A phenylalanine sat on a helix of the target, a bacterial short-chain alcohol dehydrogenase, with methionine, isoleucine and valine side chains around it. Against this patch lay the strands of a 64-residue minibinder. The structures and binding effects we'll discuss are all model predictions, and experiments might show otherwise.

The target was: MSKTVMITGAGSGFGKAASIALAERGHHVIATTETDAHVEELRAEAPELQVERIDITNAQDIEKVAAWEVDVLINNAGVGQTGPLADVPMERVRRTFEVNVFGTLAVTQAVVKGMATRGSGRIIIVSSIAGVAVAPTFGPYAMTKHALQAMGKAMRAELAPLGIDVTLLNPGPYQTGFNDRMADSMWEWFGAESVNAPATDVFKMISGFVTTGQMDPAEVVQRMVELTEAETTNESNFVPHELEAQLTGRTS

The binder began as: VVIKSGGRLWKVKFKKEKLDDGTIKRTINIYQRRMTPDDLDDDVDENDTSGHRLIEIVMFWKEN

Predicted structure:
Amino acid sequence: MSKTVMITGAGSGFGKAASIALAERGHHVIATTETDAHVEELRAEAPELQVERIDITNAQDIEKVAAWEVDVLINNAGVGQTGPLADVPMERVRRTFEVNVFGTLAVTQAVVKGMATRGSGRIIIVSSIAGVAVAPTFGPYAMTKHALQAMGKAMRAELAPLGIDVTLLNPGPYQTGFNDRMADSMWEWFGAESVNAPATDVFKMISGFVTTGQMDPAEVVQRMVELTEAETTNESNFVPHELEAQLTGRTS
Amino acid sequence: VVIKSGGRLWKVKFKKEKLDDGTIKRTINIYQRRMTPDDLDDDVDENDTSGHRLIEIVMFWKEN
């Protein structure tokens, strides 16, 4: 019943709340975050957690992960970047891919080796509704979340014969601060010399539209707990569940 | 809402509807065309979208 659960991006938002919730249910939680400040803060708030400083983009940190025996990995770490694709600085796109895609794959590869040896394990990949749908200005973020859909689907098929389950979690817009920071990121560089400058005021309205429609994150946290403990999983899980039909035309 | 910006006339409409499964469908429709000199008039009809290109953005939300 008790499992060892590793969660990336556990310093805030879903990852922090899920770490606490899973520990309260009697699991051994390895909560990872990328800064010493987040490590210290989380240890003070939730002393029952095993808190580790892991930057998933750092190869030496990834080597530390390989030594852990993990039953369930929750790939929750991520960063957001908005802006029209014709204008967004390439360095910001590269950074978003570095964390969301390359870092996620790297930490998963490290954990999977032990799971394959034991013939059991589960990988939960936190993607997004941005992994199946795209709105103007969300291209940089959505590209990375679409890549995670492909990663999850490929790995689910490849790892099933090894006794390893892989499942995608696709949250809608939830109030964690993440979406607000992502919406702000575009405005750190977008301006009068941008190709899309004629649409500036409209893009501001889109930012406001997205950030005012955010839901209570408790539903996503509960779903992370359920996916950790479930006997079997669907390939993809939307939160709220009703979004699957609306965004994909499929029902599960 | 009418926005006159970047040599373009934008008409932005918001719609919100509750679906049978309890989700809220939020839509922003962005109608856009090139401005003309006459568009500087304060009487621009927000509801006349003839000749505009439409960009539709849909988001889903649940109030529970």
């Amino acid at each position: 019943m008790s499992k060892t659960v590793m969660i990336t991006g556990a310093g805030s938002g879903f990852g922090k709340a899920a770490s606490i919730a899973l520990a309260e249910r009697g699991h051994h939680v390895i909560a990872t975050t990328e800064t010493d400040a987040h490590v210290e803060e989380l240890r003070a708030e939730a002393p029952e957690l095993q808190v580790e400083r892991i930057d998933i983009t750092n190869a030496q940190d990834i080597e530390k992960v390989a030594a852990w025996e993990v039953d369930v990995l929750i790939n929750n770490a991520g960063v957001g970047q908005t802006g029209p694709l014709a204008d967004v600085p390439m360095e910001r796109v590269r950074r978003t891919f570095e964390v969301n895609v390359f870092g996620t794959l790297a930490v998963t590869q490290a954990v999977v080796k032990g799971m394959a040896t034991r013939g059991s394990g589960r990988i939960i990949i936190v993607s997004s509704i941005a992994g199946v749908a795209v709105a103007p200005t969300f291209g940089p973020y959505a590209m990375t979340k679409h890549a995670l859909q492909a990663m999850g689907k490929a790995m689910r098929a490849e790892l099933a014969p090894l006794g390893i389950d892989v499942t995608l979690l696709n949250p809608g817009p939830y109030q964690t601060g993440f979406n607000d920071r992502m919406a702000d990121s575009m405005w750190e560089w977008f301006g009068a010399e941008s190709v899309n400058a004629p649409a500036t005021d409209v893009f501001k309205m889109i930012s406001g539209f997205v950030t005012t429609g955010q839901m209570d994150p408790a539903e996503v946290v509960q779903r992370m707990v359920e996916l950790t403990e479930a006997e079997t999983t669907n390939e993809s899980n939307f939160v709220p569940h009703e979004l699957e039909a609306q965004l994909t035309g499929r029902t599960s | 809402v009418v926005i006159k910006s970047g040599g373009r006339l934008w008409k932005v409409k918001f719609k919100k509807e509750k679906l049978d499964d309890g989700t809220i469908k939020r839509t922003i429709n962005i109608y856009q065309r090139r401005m003309t000199p006459d568009d500087l008039d304060d009487d621009v009809d927000e509801n006349d979208t003839s000749g505009h290109r439409l960009i539709e953005i849909v988001m889903f939300w649940k109030e529970n």

Each step made substitutions in the best binder so far, which I'll call the parent.

We began with I55L and F60T, both on strand 4. Ile55 only grazed the target's Pro136, while Phe60 lay against its Leu243, Gln246 and Leu247. The pair was expected to weaken binding, and the parent stayed. No reliable bound structure emerged. Threonine may have been too small to cover those leucines, though I can't separate the two substitutions.

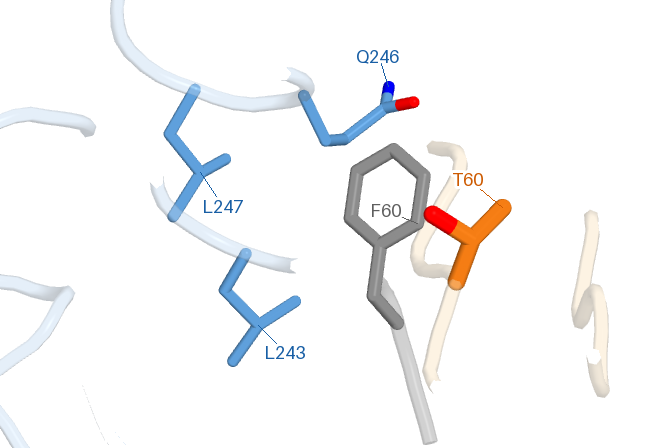
F60T is shown beside target Leu243, Gln246 and Leu247, with the old side chain gray, the new one orange and the target's residues blue. Only one of the repeated predictions is pictured each time, with dashes for its possible hydrogen bonds; the text follows the consensus of the predictions, so the two can differ.

Next came F14L and R26V. Phe14, on strand 2, touched target Met205 and Phe209; Arg26, on strand 3, leaned on Phe209 and hydrogen-bonded to its backbone. Together they appeared to impair predicted binding and were dropped. The variant couldn't be placed with confidence. Both side chains had shrunk, and valine cannot supply that hydrogen bond, so the helix was plausibly less well covered.

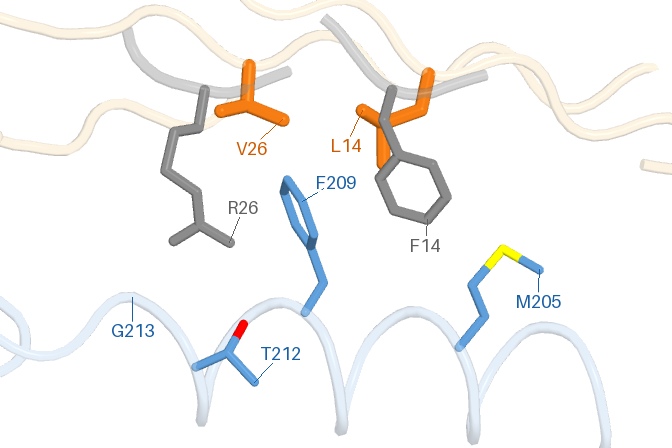
R26V and F14L are shown with target Met205, Phe209, Thr212 and Gly213.

Step three combined D21Y, I57Q and F60Q. Asp21, in a loop, touched target Glu242; Ile57, on strand 4, met target Pro136 and Ile206; Phe60 covered the leucines we just saw. This variant was computed to reduce affinity and was set aside. Its placement was uncertain, but polar glutamines would seem poor partners for those nonpolar surfaces.

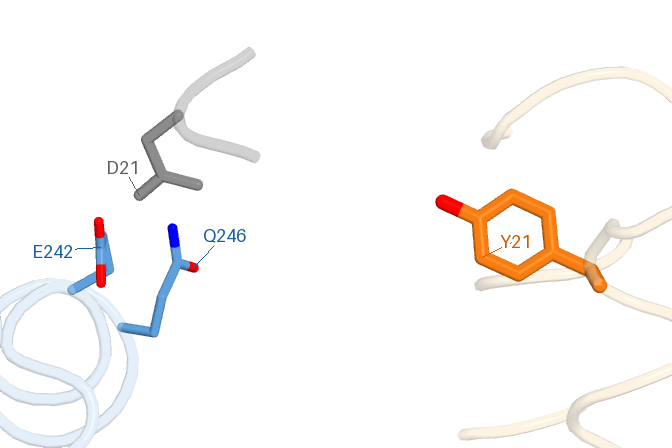
D21Y is laid onto the parent's pose near target Glu242 and Gln246.

Then D21L alone replaced that aspartate beside target Glu242. Predicted binding was weaker, and the parent remained. Again there was no dependable complex to inspect. Perhaps the loop needed a small, charged residue there.

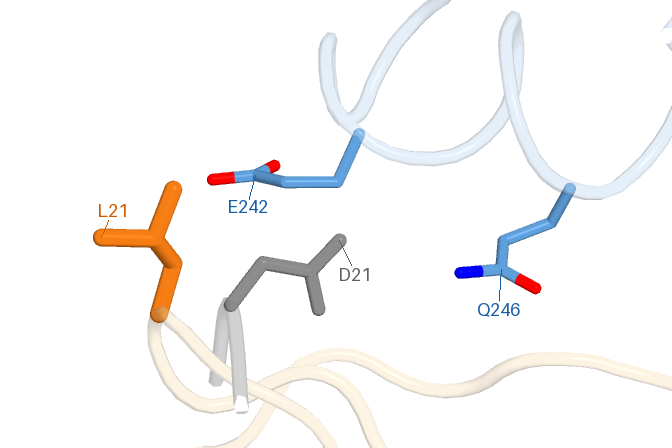
D21L is overlaid on the parent's pose beside target Glu242 and Gln246.

Step five was I28M, on strand 3, where isoleucine touched target Phe209. The modelled variant engaged the target far more strongly than the parent did, and took its place. Met28 kept Phe209 and reached target Met205 and Ile206, while the binder's Ile57 gained Phe209 and its Ile55 settled against target Pro136. A longer, unbranched, flexible side chain probably fitted between the helix's hydrophobic residues where isoleucine couldn't.

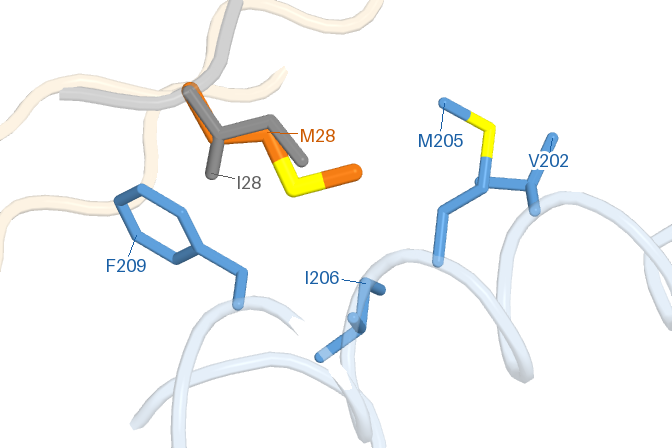
I28M is shown among target Val202, Met205, Ile206 and Phe209.

With Met28 in place, D21N revisited the loop next to target Glu242. It was expected to weaken binding and wasn't kept. Asn21 still touched Glu242, but the binder's Thr23 lost that contact and its Phe60 lost target Leu247. Since leucine and the similarly sized asparagine both fell short, the carboxylate itself may have mattered, perhaps in shaping the loop.

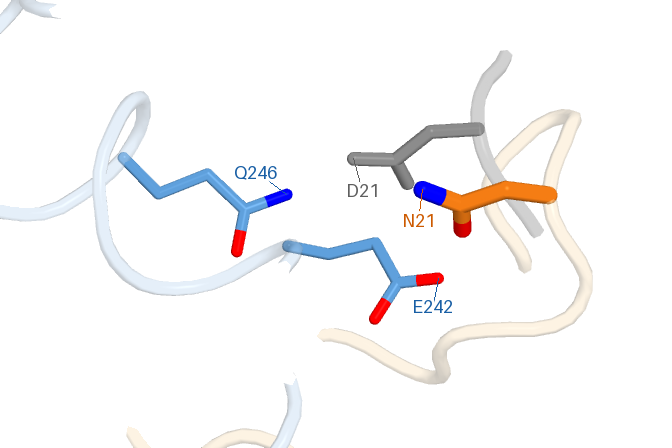
D21N is shown with target Glu242 and Gln246.

Step seven brought I3L and S5Q on strand 1, and V12F on strand 2. Ile3 touched target Asp201, Ser5 hydrogen-bonded to the backbone of target Pro198, and Val12 met target Met205. The trio appeared to have little effect on predicted binding, so the parent stood. Gln5 hydrogen-bonded to target Thr200 and Asp201, and Leu3 and Phe12 reached target Val202. But the binder's Val1, Trp10 and Ile30 gave up contacts, so gains and losses may have cancelled.

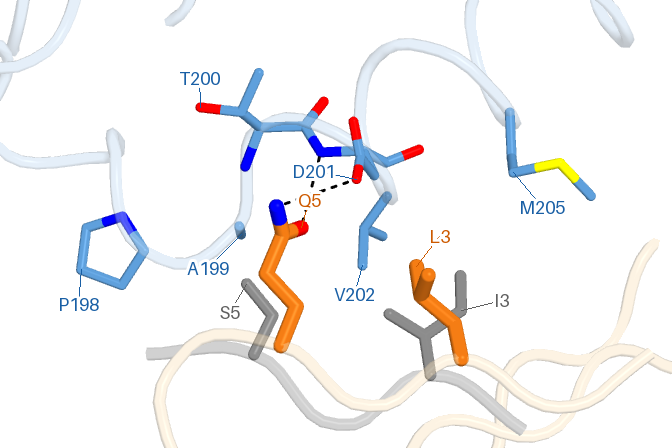
S5Q and I3L are shown with target Pro198 through Val202, and Met205.

We then had T23L and R26Y on strand 3, where Thr23 touched target Glu242 and Arg26 held target Phe209. The pair was computed to be roughly neutral for affinity and wasn't carried forward. Leu23 added target Leu243. Tyr26 lost the backbone hydrogen bond but lay against target Phe209 and Thr212, which suggested that packing could make up for it.

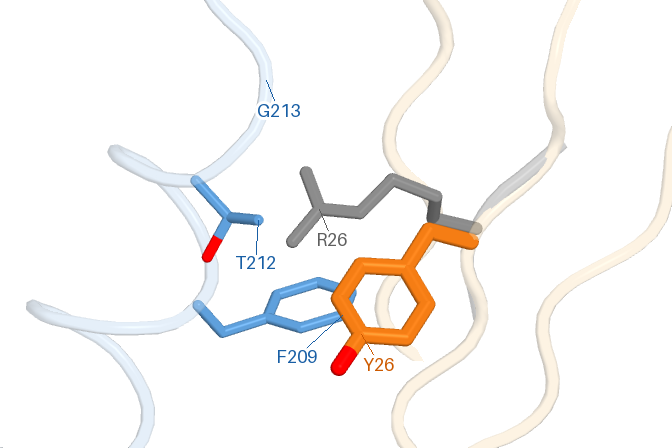
R26Y is shown beside target Phe209, Thr212 and Gly213.

Step nine paired G6I with R26V. Gly6, in a loop, just brushed target Pro198, and Arg26 still held target Phe209. Predicted binding was much weaker, and both were discarded. No trustworthy pose was found. Isoleucine might have strained a turn that relied on glycine, or valine might have been too short to reach the helix.

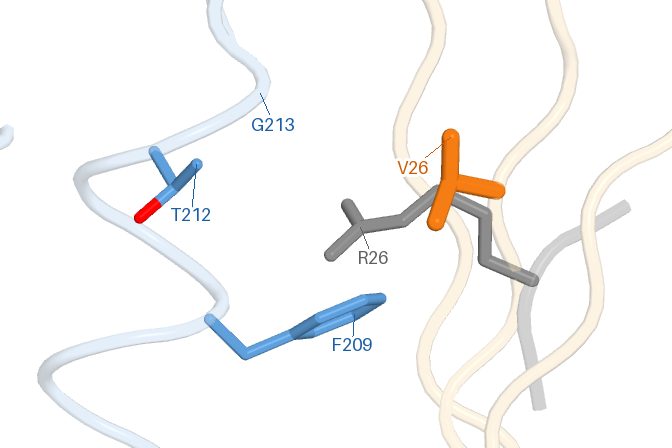
R26V is shown with target Phe209, Thr212 and Gly213.

Next, W10F and W61T replaced two tryptophans. Trp10, on strand 2, rested on target Ala199 and Val202; Trp61, on strand 4, on target Met215. This variant was predicted to engage the target more strongly, and became the parent. Phe10 added target Pro198, and Thr61 retained Met215. Elsewhere, the binder's Asp21 hydrogen-bonded to target Gln246 and its Arg26 reached target Thr212. Less bulk may have let the sheet sit closer, though neither substitution was tested alone.

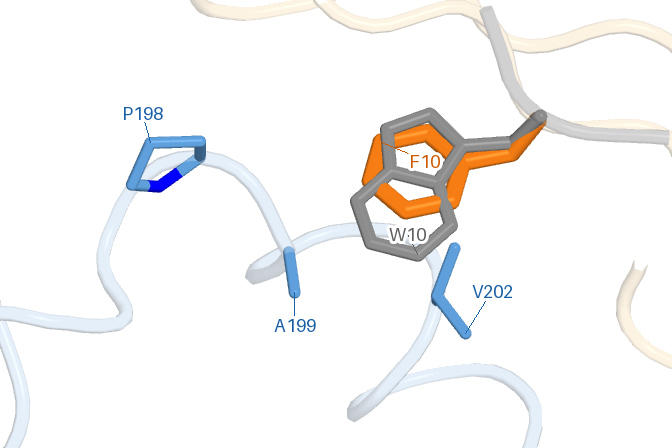
W10F is shown against target Pro198, Ala199 and Val202.

Step eleven tried F10Q and I55Y. Phe10 covered target Pro198, Ala199 and Val202, and Ile55 touched target Pro136. The pair was expected to weaken binding greatly and was rejected. Tyr55 gained target Val202 and Ile206, but Gln10 hardly reached Val202. Losing the aromatic ring at position 10 was a likely cost, although the tyrosine could also have crowded the interface.

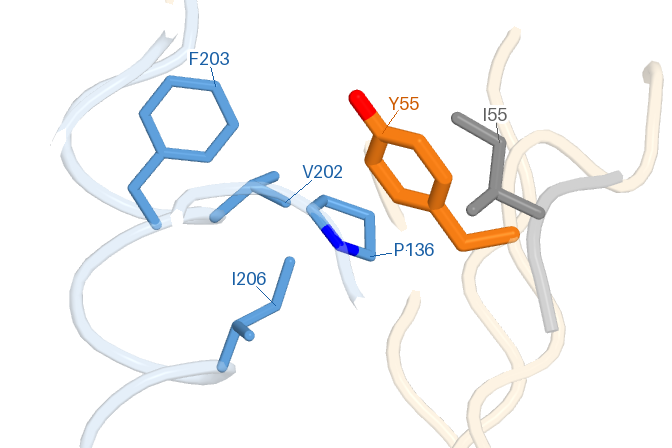
I55Y is shown with target Pro136, Val202, Phe203 and Ile206.

Then came R8I on strand 2, Q32Y on strand 3 and S50E in a loop. Arg8 skimmed target Pro198; the others had no lasting contact with the target. These appeared to improve predicted binding, and all three entered the parent. The new side chains touched the target no more than the old, while the binder's Thr61 gained target Pro173 and its Ile55 lost target Pro136. The contacts didn't explain this gain.

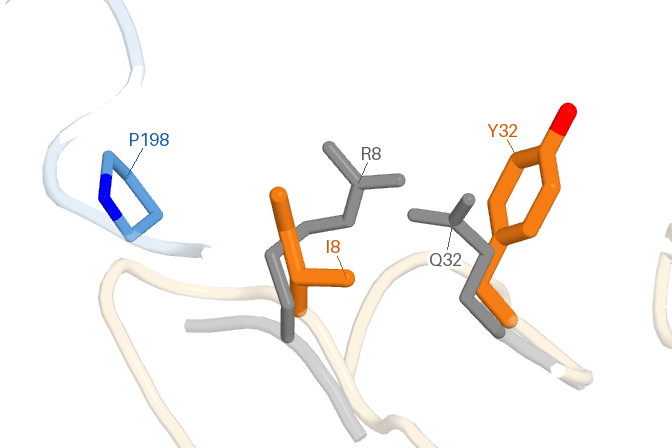
R8I and Q32Y are shown with target Pro198.

Step thirteen combined V12I, R26M and F60Y. Val12 touched target Met205, Arg26 now hydrogen-bonded to the backbones of target Phe209 and Thr212, and Phe60 lay on target Leu243, Gln246 and Leu247. The variant was computed to reduce affinity, so the parent held. Ile12 added target Val202, and Tyr60 hydrogen-bonded to Gln246. Met26, however, kept only its packing on Phe209; losing the backbone bonds and Thr212 may have outweighed those gains.

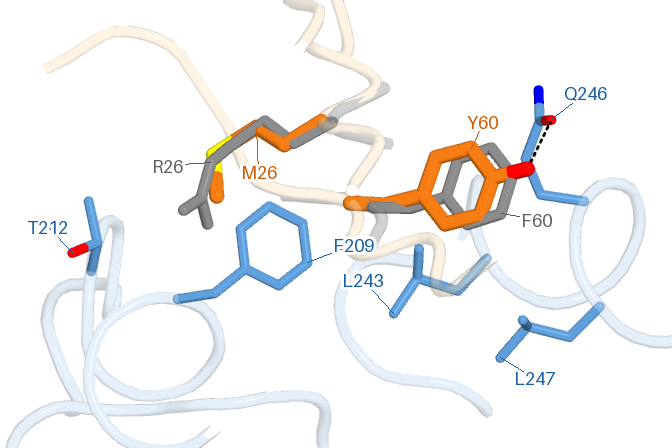
F60Y and R26M are shown with target Phe209, Thr212, Leu243, Gln246 and Leu247.

We moved on to R26I, M59I and K62L. Arg26 held the same backbone; Met59, on strand 4, touched target Pro173, Phe209 and Val210; and Lys62, in a loop, met target Pro240 and formed a salt bridge with target Glu242. Predicted binding was far weaker, and none was retained. Ile26 and Ile59 touched only Phe209, while Leu62 shifted to target Met215. Lost hydrogen bonds, packing and charge pairing could each have contributed.

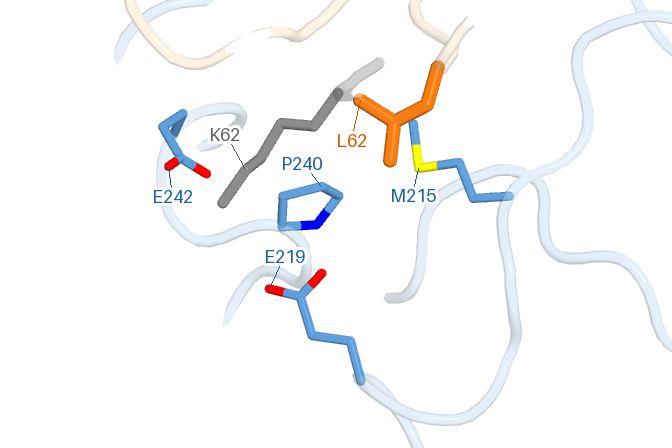
K62L is shown among target Met215, Glu219, Pro240 and Glu242.

Step fifteen made I8R, V58I and T61F. Ile8 grazed target Pro198, Val58 on strand 4 had no regular target partner, and Thr61 touched target Pro173 and Met215. The modelled variant engaged the target less strongly than the parent did, and was dropped. Phe61 kept Met215 but lost Pro173, and neither Arg8 nor Ile58 made steady contact. An aromatic ring may have been too bulky at 61, as tryptophan perhaps had been, but restoring Arg8 could also have mattered.

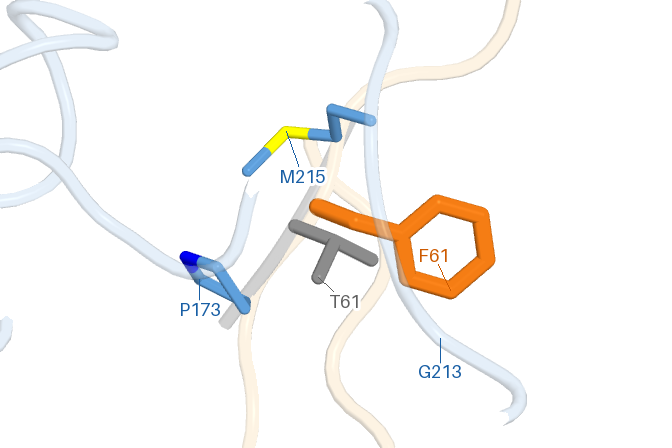
T61F is shown beside target Pro173, Gly213 and Met215.

So the best design came from step twelve, carrying R8I, W10F, I28M, Q32Y, S50E and W61T. It was predicted to bind far better than the start, with a confidently modelled interface.

Its sequence was: VVIKSGGILFKVKFKKEKLDDGTIKRTMNIYYRRMTPDDLDDDVDENDTEGHRLIEIVMFTKEN

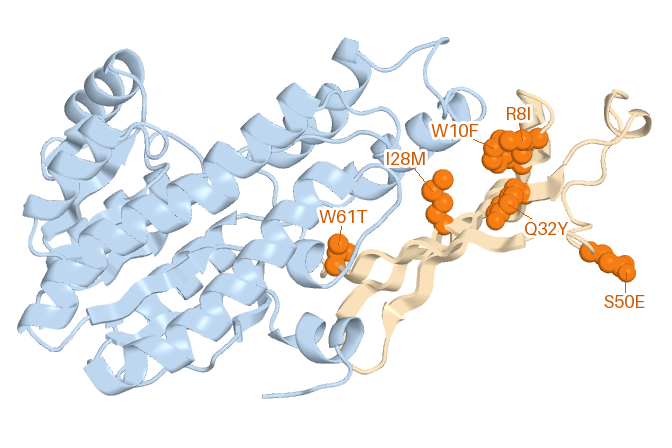
The whole final complex is shown with the target pale blue, the binder pale orange and the side chains that differ from the start as orange spheres.

What, then, did this target want? The predictions favored hydrophobic cover for its helix from Val202 to Val210, especially around Phe209. The clearest evidence was for a flexible methionine at binder position 28, supported by the binder's Phe14, Ile30, Ile57 and Met59. Single substitutions also favored aspartate at 21 over leucine or asparagine.

The rest came from combined substitutions, so hold it more loosely. On the binder, the predictions favored phenylalanines at 10 and 60, a small threonine at 61, lysine at 62 to pair with target Glu242, and arginine at 26 to reach the target's backbone, with tyrosine apparently tolerated there. They went against variants with aliphatic side chains at 26, or polar ones in place of the hydrophobic residues at 10, 57 and 60.